How can a binder grip a surface that mixes oily side chains, exposed backbone and charges of both signs? That is the problem posed by this mostly strand-and-loop site on a methyltransferase from a mine drainage metagenome. The binder is a nanobody, numbered sequentially along its chain. All structures and binding effects here are computed, not measured.

Target: MEGEKEYISLNGRINRFTIYSADLSKCERSAVVLPAARRIEGTADELSYDHAEKPGRFLVMPDPALLMAKLVNSSFDPSVFKVFEKDERRLVLTSDIMPKDPETCESFELISFSSASGIRDELESLKPGKVVPRFSLDPDQYYEYARSLVDPLWVGESVYLFKNGDSIALARKIN

Starting nanobody: EVQLVESGGGLVQAGGSLRLSCVASGITIGNSITAWYRQPPGNERDWVATILGDLKYYADSVKGRFTVSRDNAKNTLYLQMNSLEPEDTATYYCWDNVKNIWGQGTLVTVSS

Modelled complex:
Amino acid sequence: MEGEKEYISLNGRINRFTIYSADLSKCERSAVVLPAARRIEGTADELSYDHAEKPGRFLVMPDPALLMAKLVNSSFDPSVFKVFEKDERRLVLTSDIMPKDPETCESFELISFSSASGIRDELESLKPGKVVPRFSLDPDQYYEYARSLVDPLWVGESVYLFKNGDSIALARKIN
Amino acid sequence: EVQLVESGGGLVQAGGSLRLSCVASGITIGNSITAWYRQPPGNERDWVATILGDLKYYADSVKGRFTVSRDNAKNTLYLQMNSLEPEDTATYYCWDNVKNIWGQGTLVTVSS
């Protein structure tokens, strides 16, 4: 067996990568999600999810250790989850049921799905203290965009934005 | 052969303290990521604490009451449990990432 490729994350960020020699290997690929010490072992697999044009009840971002190890397909059942958005650095899945192990992902509950103009009405109603885009923006534009969506006097819970084409999903974080 | 052996469990009154030990053989725990878990009666195994090098992490439910530590000379992982509550009643397990192995567990019962 070729050496095990182990990917370790800490608090949602890649911490280290290890290649074990053949005699120390336990599997082809492994992901270790810290601090809660979830170890997932398996064989690398390419993403095989259908694409969702509309989000389900939940949006789910697998931990980067699972992404790097290519263990997402085996960890999130393709009959339950679909891809909502994917780029070079991010994967957002969607489903109508909660993921089995919340320590291996960030999970969000859908509030609404609408055009860019429609989200302002929702934000006016929710009055979040903070808005967090979970899609790629130019770094110079990111903070200005997020600040432009809130009033400094708003004190509601944070809301998260996910993009699909010209539409935006608003969600609240579950964990 | 690689083994992790927990000890130090027992019956203790609420507010009391216990120190659990996990003696490793066949591996050097100072070079690995190690952790404590617990399984309350009739429930799933819950994460308690992790040591990563010099860094220590705790579940919110035990933060401030439990301390994880390691004695490299004795190849032993410890869990100091203070201010114990009935909700801490569980079988406690240690775990090692390098070998992906668990100990047999040691039962802690906290009476009111």

Each mutant is made from and compared with the baseline, the best design so far.

Does predicted binding rise after I33E+V98I?

Result: No, it falls sharply. In the baseline, I33 in CDR1 rests against target L34, and the backbone of V98 in CDR3 hydrogen-bonds to target K26. The mutant cannot be placed reliably on the target. A charge beside oily L34 may be costly, but the effects of the two changes cannot be separated.

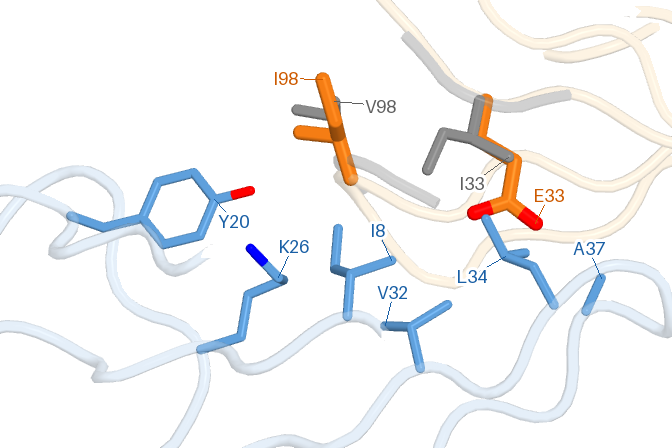
I33E+V98I overlaid on the baseline pose near target K26 and L34, with old side chains gray, new ones orange and target residues blue. These views use one predicted model apiece and draw its polar contacts as dashes; the text goes by what most predictions agree on, which may be fewer bonds.

Is there any binding benefit from N97L?

Result: None, and the predicted loss is large. Binder N97 in CDR3 hydrogen-bonds to target E6 and R39. Leucine is similar in size but has no polar group, which may be why no dependable pose emerges.

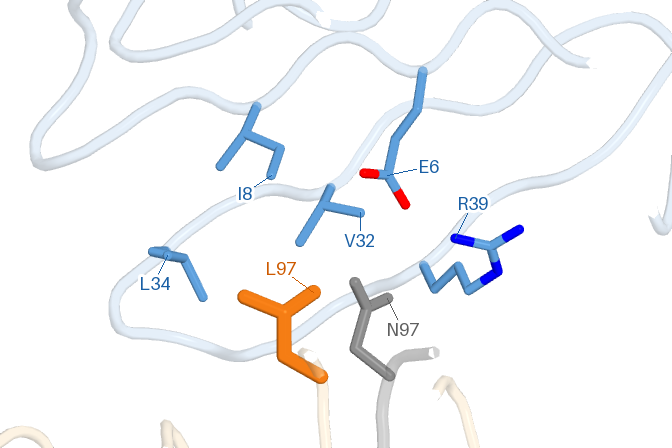
N97L beside target E6, V32 and R39.

How would binding shift if the binder took on L52I?

Result: It would likely weaken. Binder L52 in CDR2 only grazes target L10, R16 and L34, and the mutant's placement is uncertain. Such light contacts do not explain the loss.

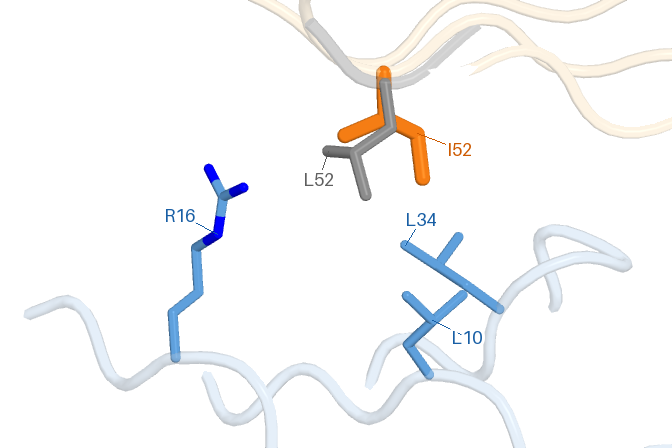
L52I overlaid on the baseline pose near target L10, R16 and L34.

Does Y57R help, hurt or make no difference?

Result: It is predicted to hurt badly. The ring of Y57 in CDR2 lies against target L10 and P35, whereas the mutant finds no convincing fit. A flexible, charged arginine probably suits this nonpolar patch poorly.

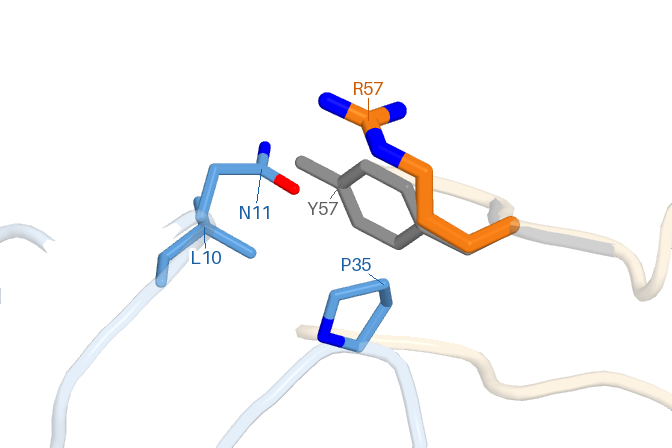
Y57R overlaid on the baseline pose near target L10 and P35.

Does binding rise after W95I?

Result: No, it falls steeply in the prediction. Binder W95 in CDR3 covers target A37 and R39, and with isoleucine the binding mode is unclear. The smaller side chain presumably cannot span the same surface.

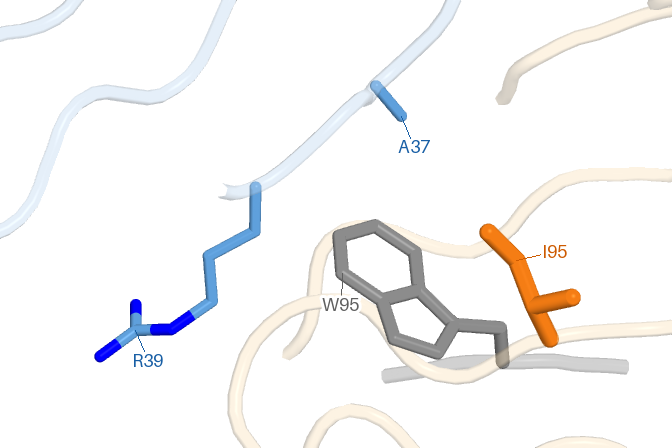
W95I beside target A37 and R39.

Does Y57L bring any binding benefit?

Result: None. It is a major predicted liability. Tyrosine's contact with target L10 and P35 gives way to an uncertain pose. Since leucine is hydrophobic too, the patch seems to need the broad face of a ring.

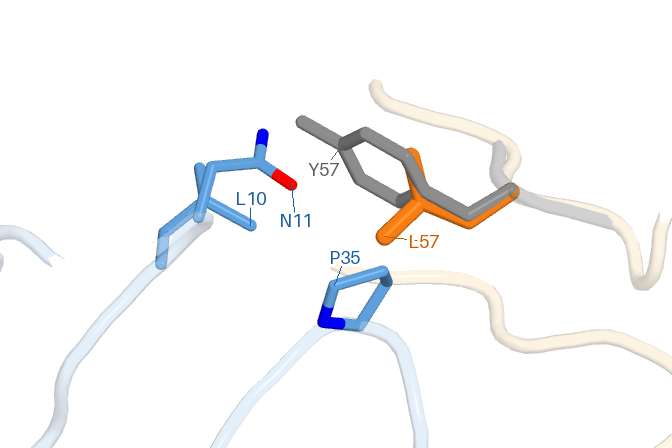
Y57L overlaid on the baseline pose near target L10 and P35.

How would binding shift with A35V?

Result: It would probably weaken greatly. Binder A35 in CDR1 just brushes target A37, and the mutant has no reliable placement. Valine may crowd its neighbors, though the contacts do not establish this.

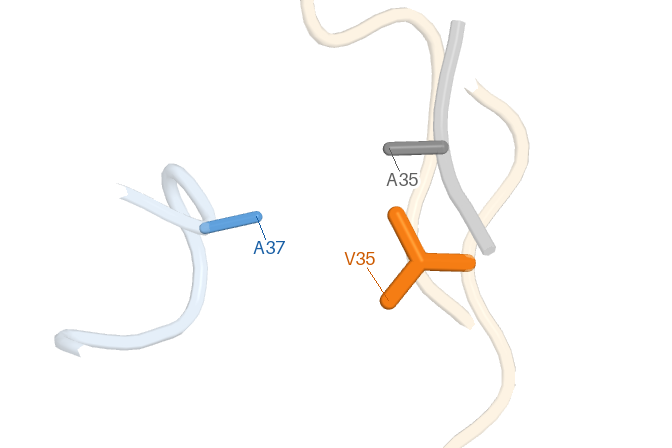
A35V beside target A37.

Is I33L helpful, harmful or neutral?

Result: Helpful, by prediction, so it enters the baseline. Binder L33 sits against target L34 as isoleucine did, while binder N97 loses its packing against target V32. Moving the side chain's branch outward may improve the nonpolar fit, but no new contact accounts for the gain.

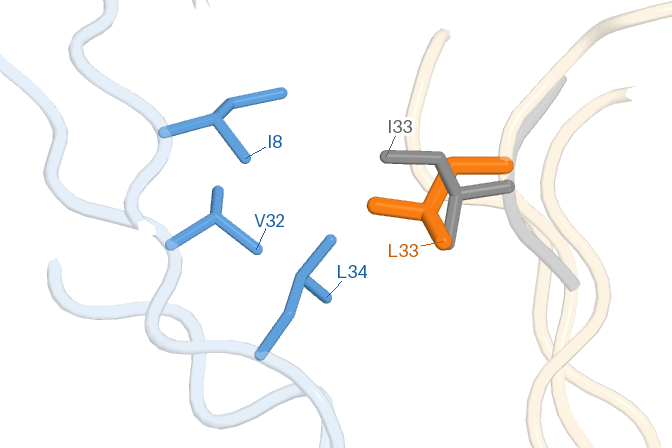
I33L beside target I8, V32 and L34.

Does predicted binding rise after N97Y?

Result: No, it drops a long way. Binder N97 still hydrogen-bonds to target E6 and R39 in the baseline, while the mutant's pose is unresolved. Tyrosine can also hydrogen-bond, but its bulky ring probably holds the hydroxyl too far out.

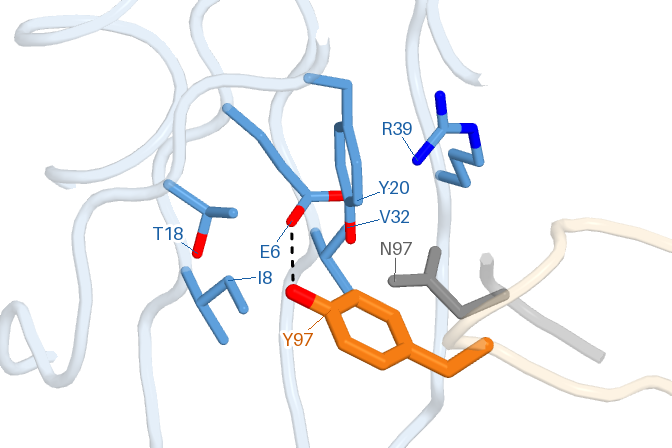
N97Y beside target E6, Y20 and R39.

Is there any binding benefit from V98P?

Result: None, and the computed penalty is large. The backbone hydrogen bond from binder V98 to target K26 disappears, and proline only skims K26 and R39. Binder N100 also loses its hydrogen bond to target E41. Gains elsewhere do not compensate: binder L33 meets target I8, binder Y37 packs against target A37, and the binder's N97 backbone bonds to target R39. Proline's rigid ring may reshape CDR3.

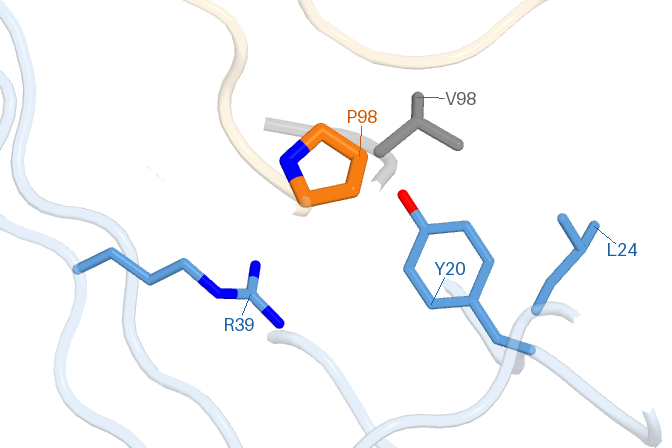
V98P beside target Y20, L24 and R39.

How would binding shift if the binder took on Y57W?

Result: It is predicted to strengthen, and Y57W joins I33L in the baseline. Tryptophan lies against target L10 and P35, just as tyrosine did. A larger aromatic face plausibly covers them better, which fits the losses with arginine and leucine.

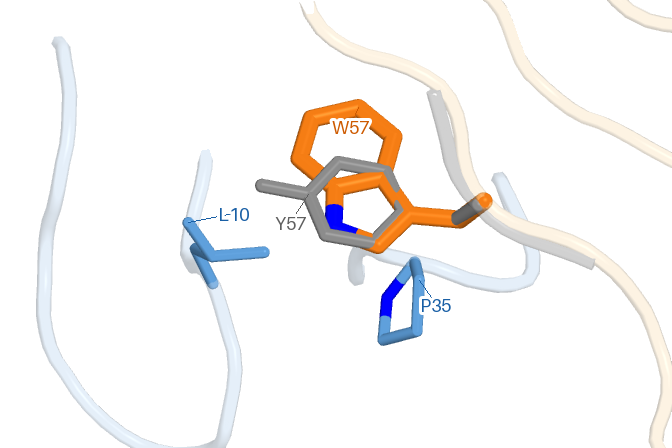
Y57W beside target L10 and P35.

Does K99V+N100D help, hurt or make no difference?

Result: It hurts modelled binding severely. In the baseline's CDR3, K99 lightly touches target L24 and K26, while N100 leans on target K26 and R39 and hydrogen-bonds to E41. The mutant yields no trustworthy pose. Aspartate may repel E41, although neither change is tested alone.

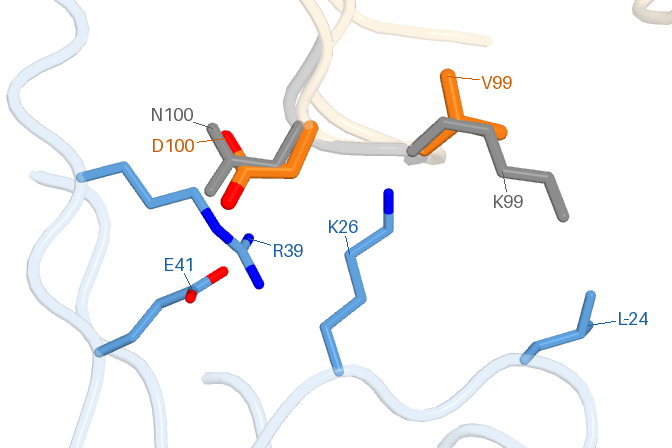
K99V+N100D overlaid on the baseline pose near target L24, K26, R39 and E41.

With I33L+Y57W in place, does binding rise after L52I?

Result: No, and this time the predicted fall is steep. Binder L52 makes only glancing contact with target R16 and L34, and the mutant again cannot be placed with confidence. Branching next to the backbone might disturb CDR2, but the contacts leave the cause open.

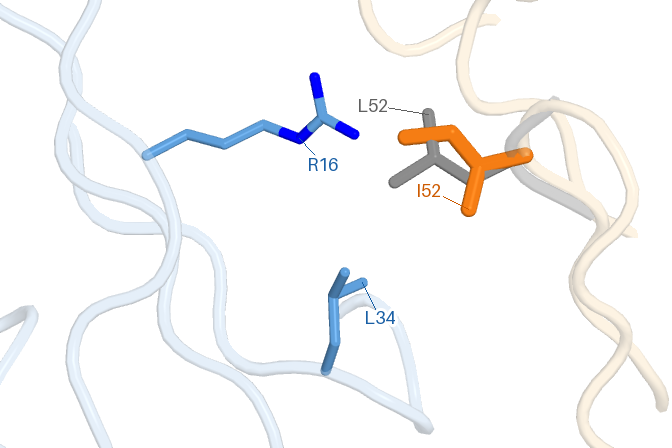
L52I overlaid on the baseline pose near target R16 and L34.

Does T50W+N97Q bring any binding benefit?

Result: None. The pair is a serious predicted liability. Binder T50 in CDR2 hydrogen-bonds to the backbone of target P35, and binder N97 to target E6 and R39. The mutant's binding mode is uncertain. Tryptophan replaces a small hydroxyl-bearing side chain with bulk, and glutamine moves the amide farther out, so either change could be responsible.

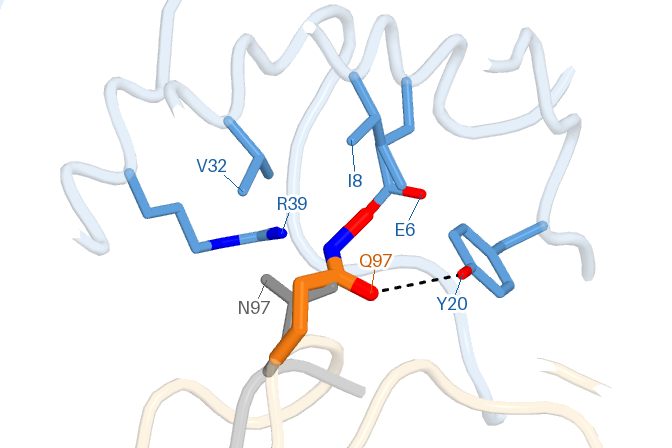
N97Q beside target E6, V32 and R39.

How would binding shift with V98P now that the baseline carries W57?

Result: It would likely weaken. Here valine and proline alike only graze target Y20 and K26, so the contacts do not explain the difference. A constrained CDR3 backbone remains a possible cause in both settings.

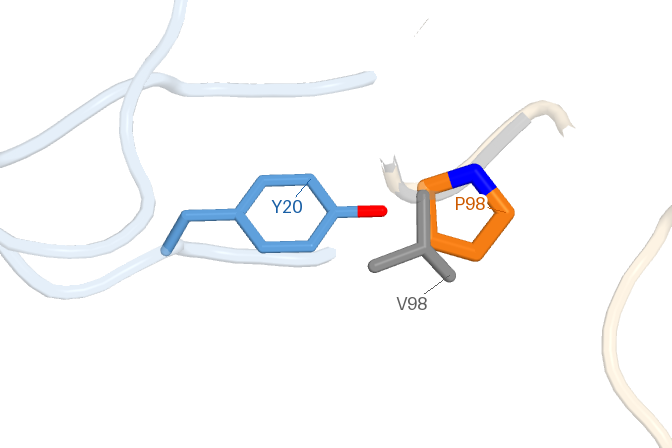
V98P beside target Y20.

Is T34M+L52D helpful, harmful or neutral?

Result: Helpful in the prediction, and both changes are kept. Where binder L52 merely brushed target R16 and L34, D52 forms a salt bridge with R16. Binder position 34 in CDR1 has no lasting target contact as threonine or methionine. The new charge pair is a plausible explanation, but it is not isolated from any indirect effect of M34.

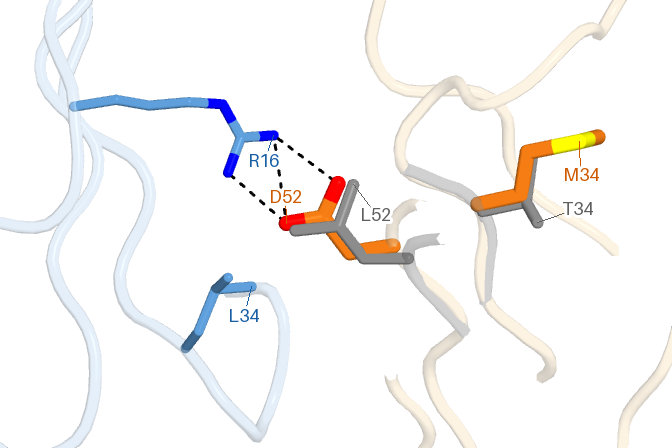
T34M+L52D with target R16 and L34.

The best design overall carries I33L+T34M+L52D+Y57W. It is predicted to bind far better than the start, and its interface is modelled with confidence.

Final nanobody: EVQLVESGGGLVQAGGSLRLSCVASGITIGNSLMAWYRQPPGNERDWVATIDGDLKWYADSVKGRFTVSRDNAKNTLYLQMNSLEPEDTATYYCWDNVKNIWGQGTLVTVSS

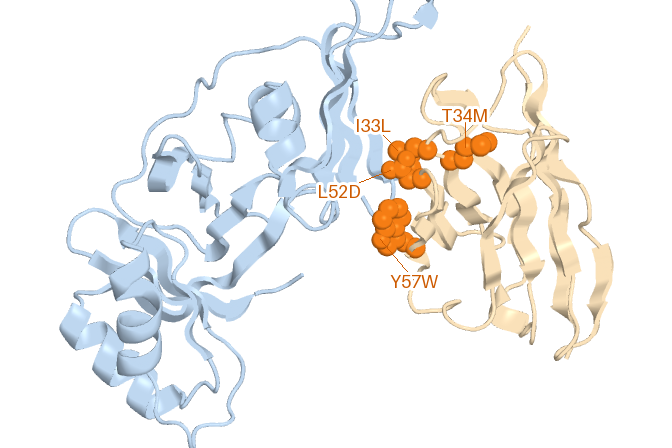
The whole final complex, with the target pale blue, the binder pale orange and side chains that differ from the start as orange spheres.

What does this target want from a binder?

The predictions favor well-shaped nonpolar cover for target L10, L34 and P35, supplied by leucine at binder position 33 and a large aromatic, preferably tryptophan, at 57. They also favor keeping binder W95 against target A37 and R39. The binder's framework takes part too, although it is never varied: W47 rests on target P35 and A36, and Y37 hydrogen-bonds to the backbone of target A36 and A37.

Around these contacts, the favored design uses short polar side chains. Binder N97 bonds to target E6 and R39, binder N100 to target E41, and binder T50 to the backbone of target P35. Binder D52, introduced together with M34, pairs with target R16, while the binder's V98 backbone reaches target K26.

In the binder, the predictions argue against giving up the rings at 57 and 95, putting leucine or tyrosine at 97, or introducing valine at 35, isoleucine at 52 or proline at 98. Acidic residues at 33 or 100, tryptophan at 50 and glutamine at 97 are also suspect, though only on the evidence of paired changes. Even a position that hardly meets the target may tolerate substitution poorly.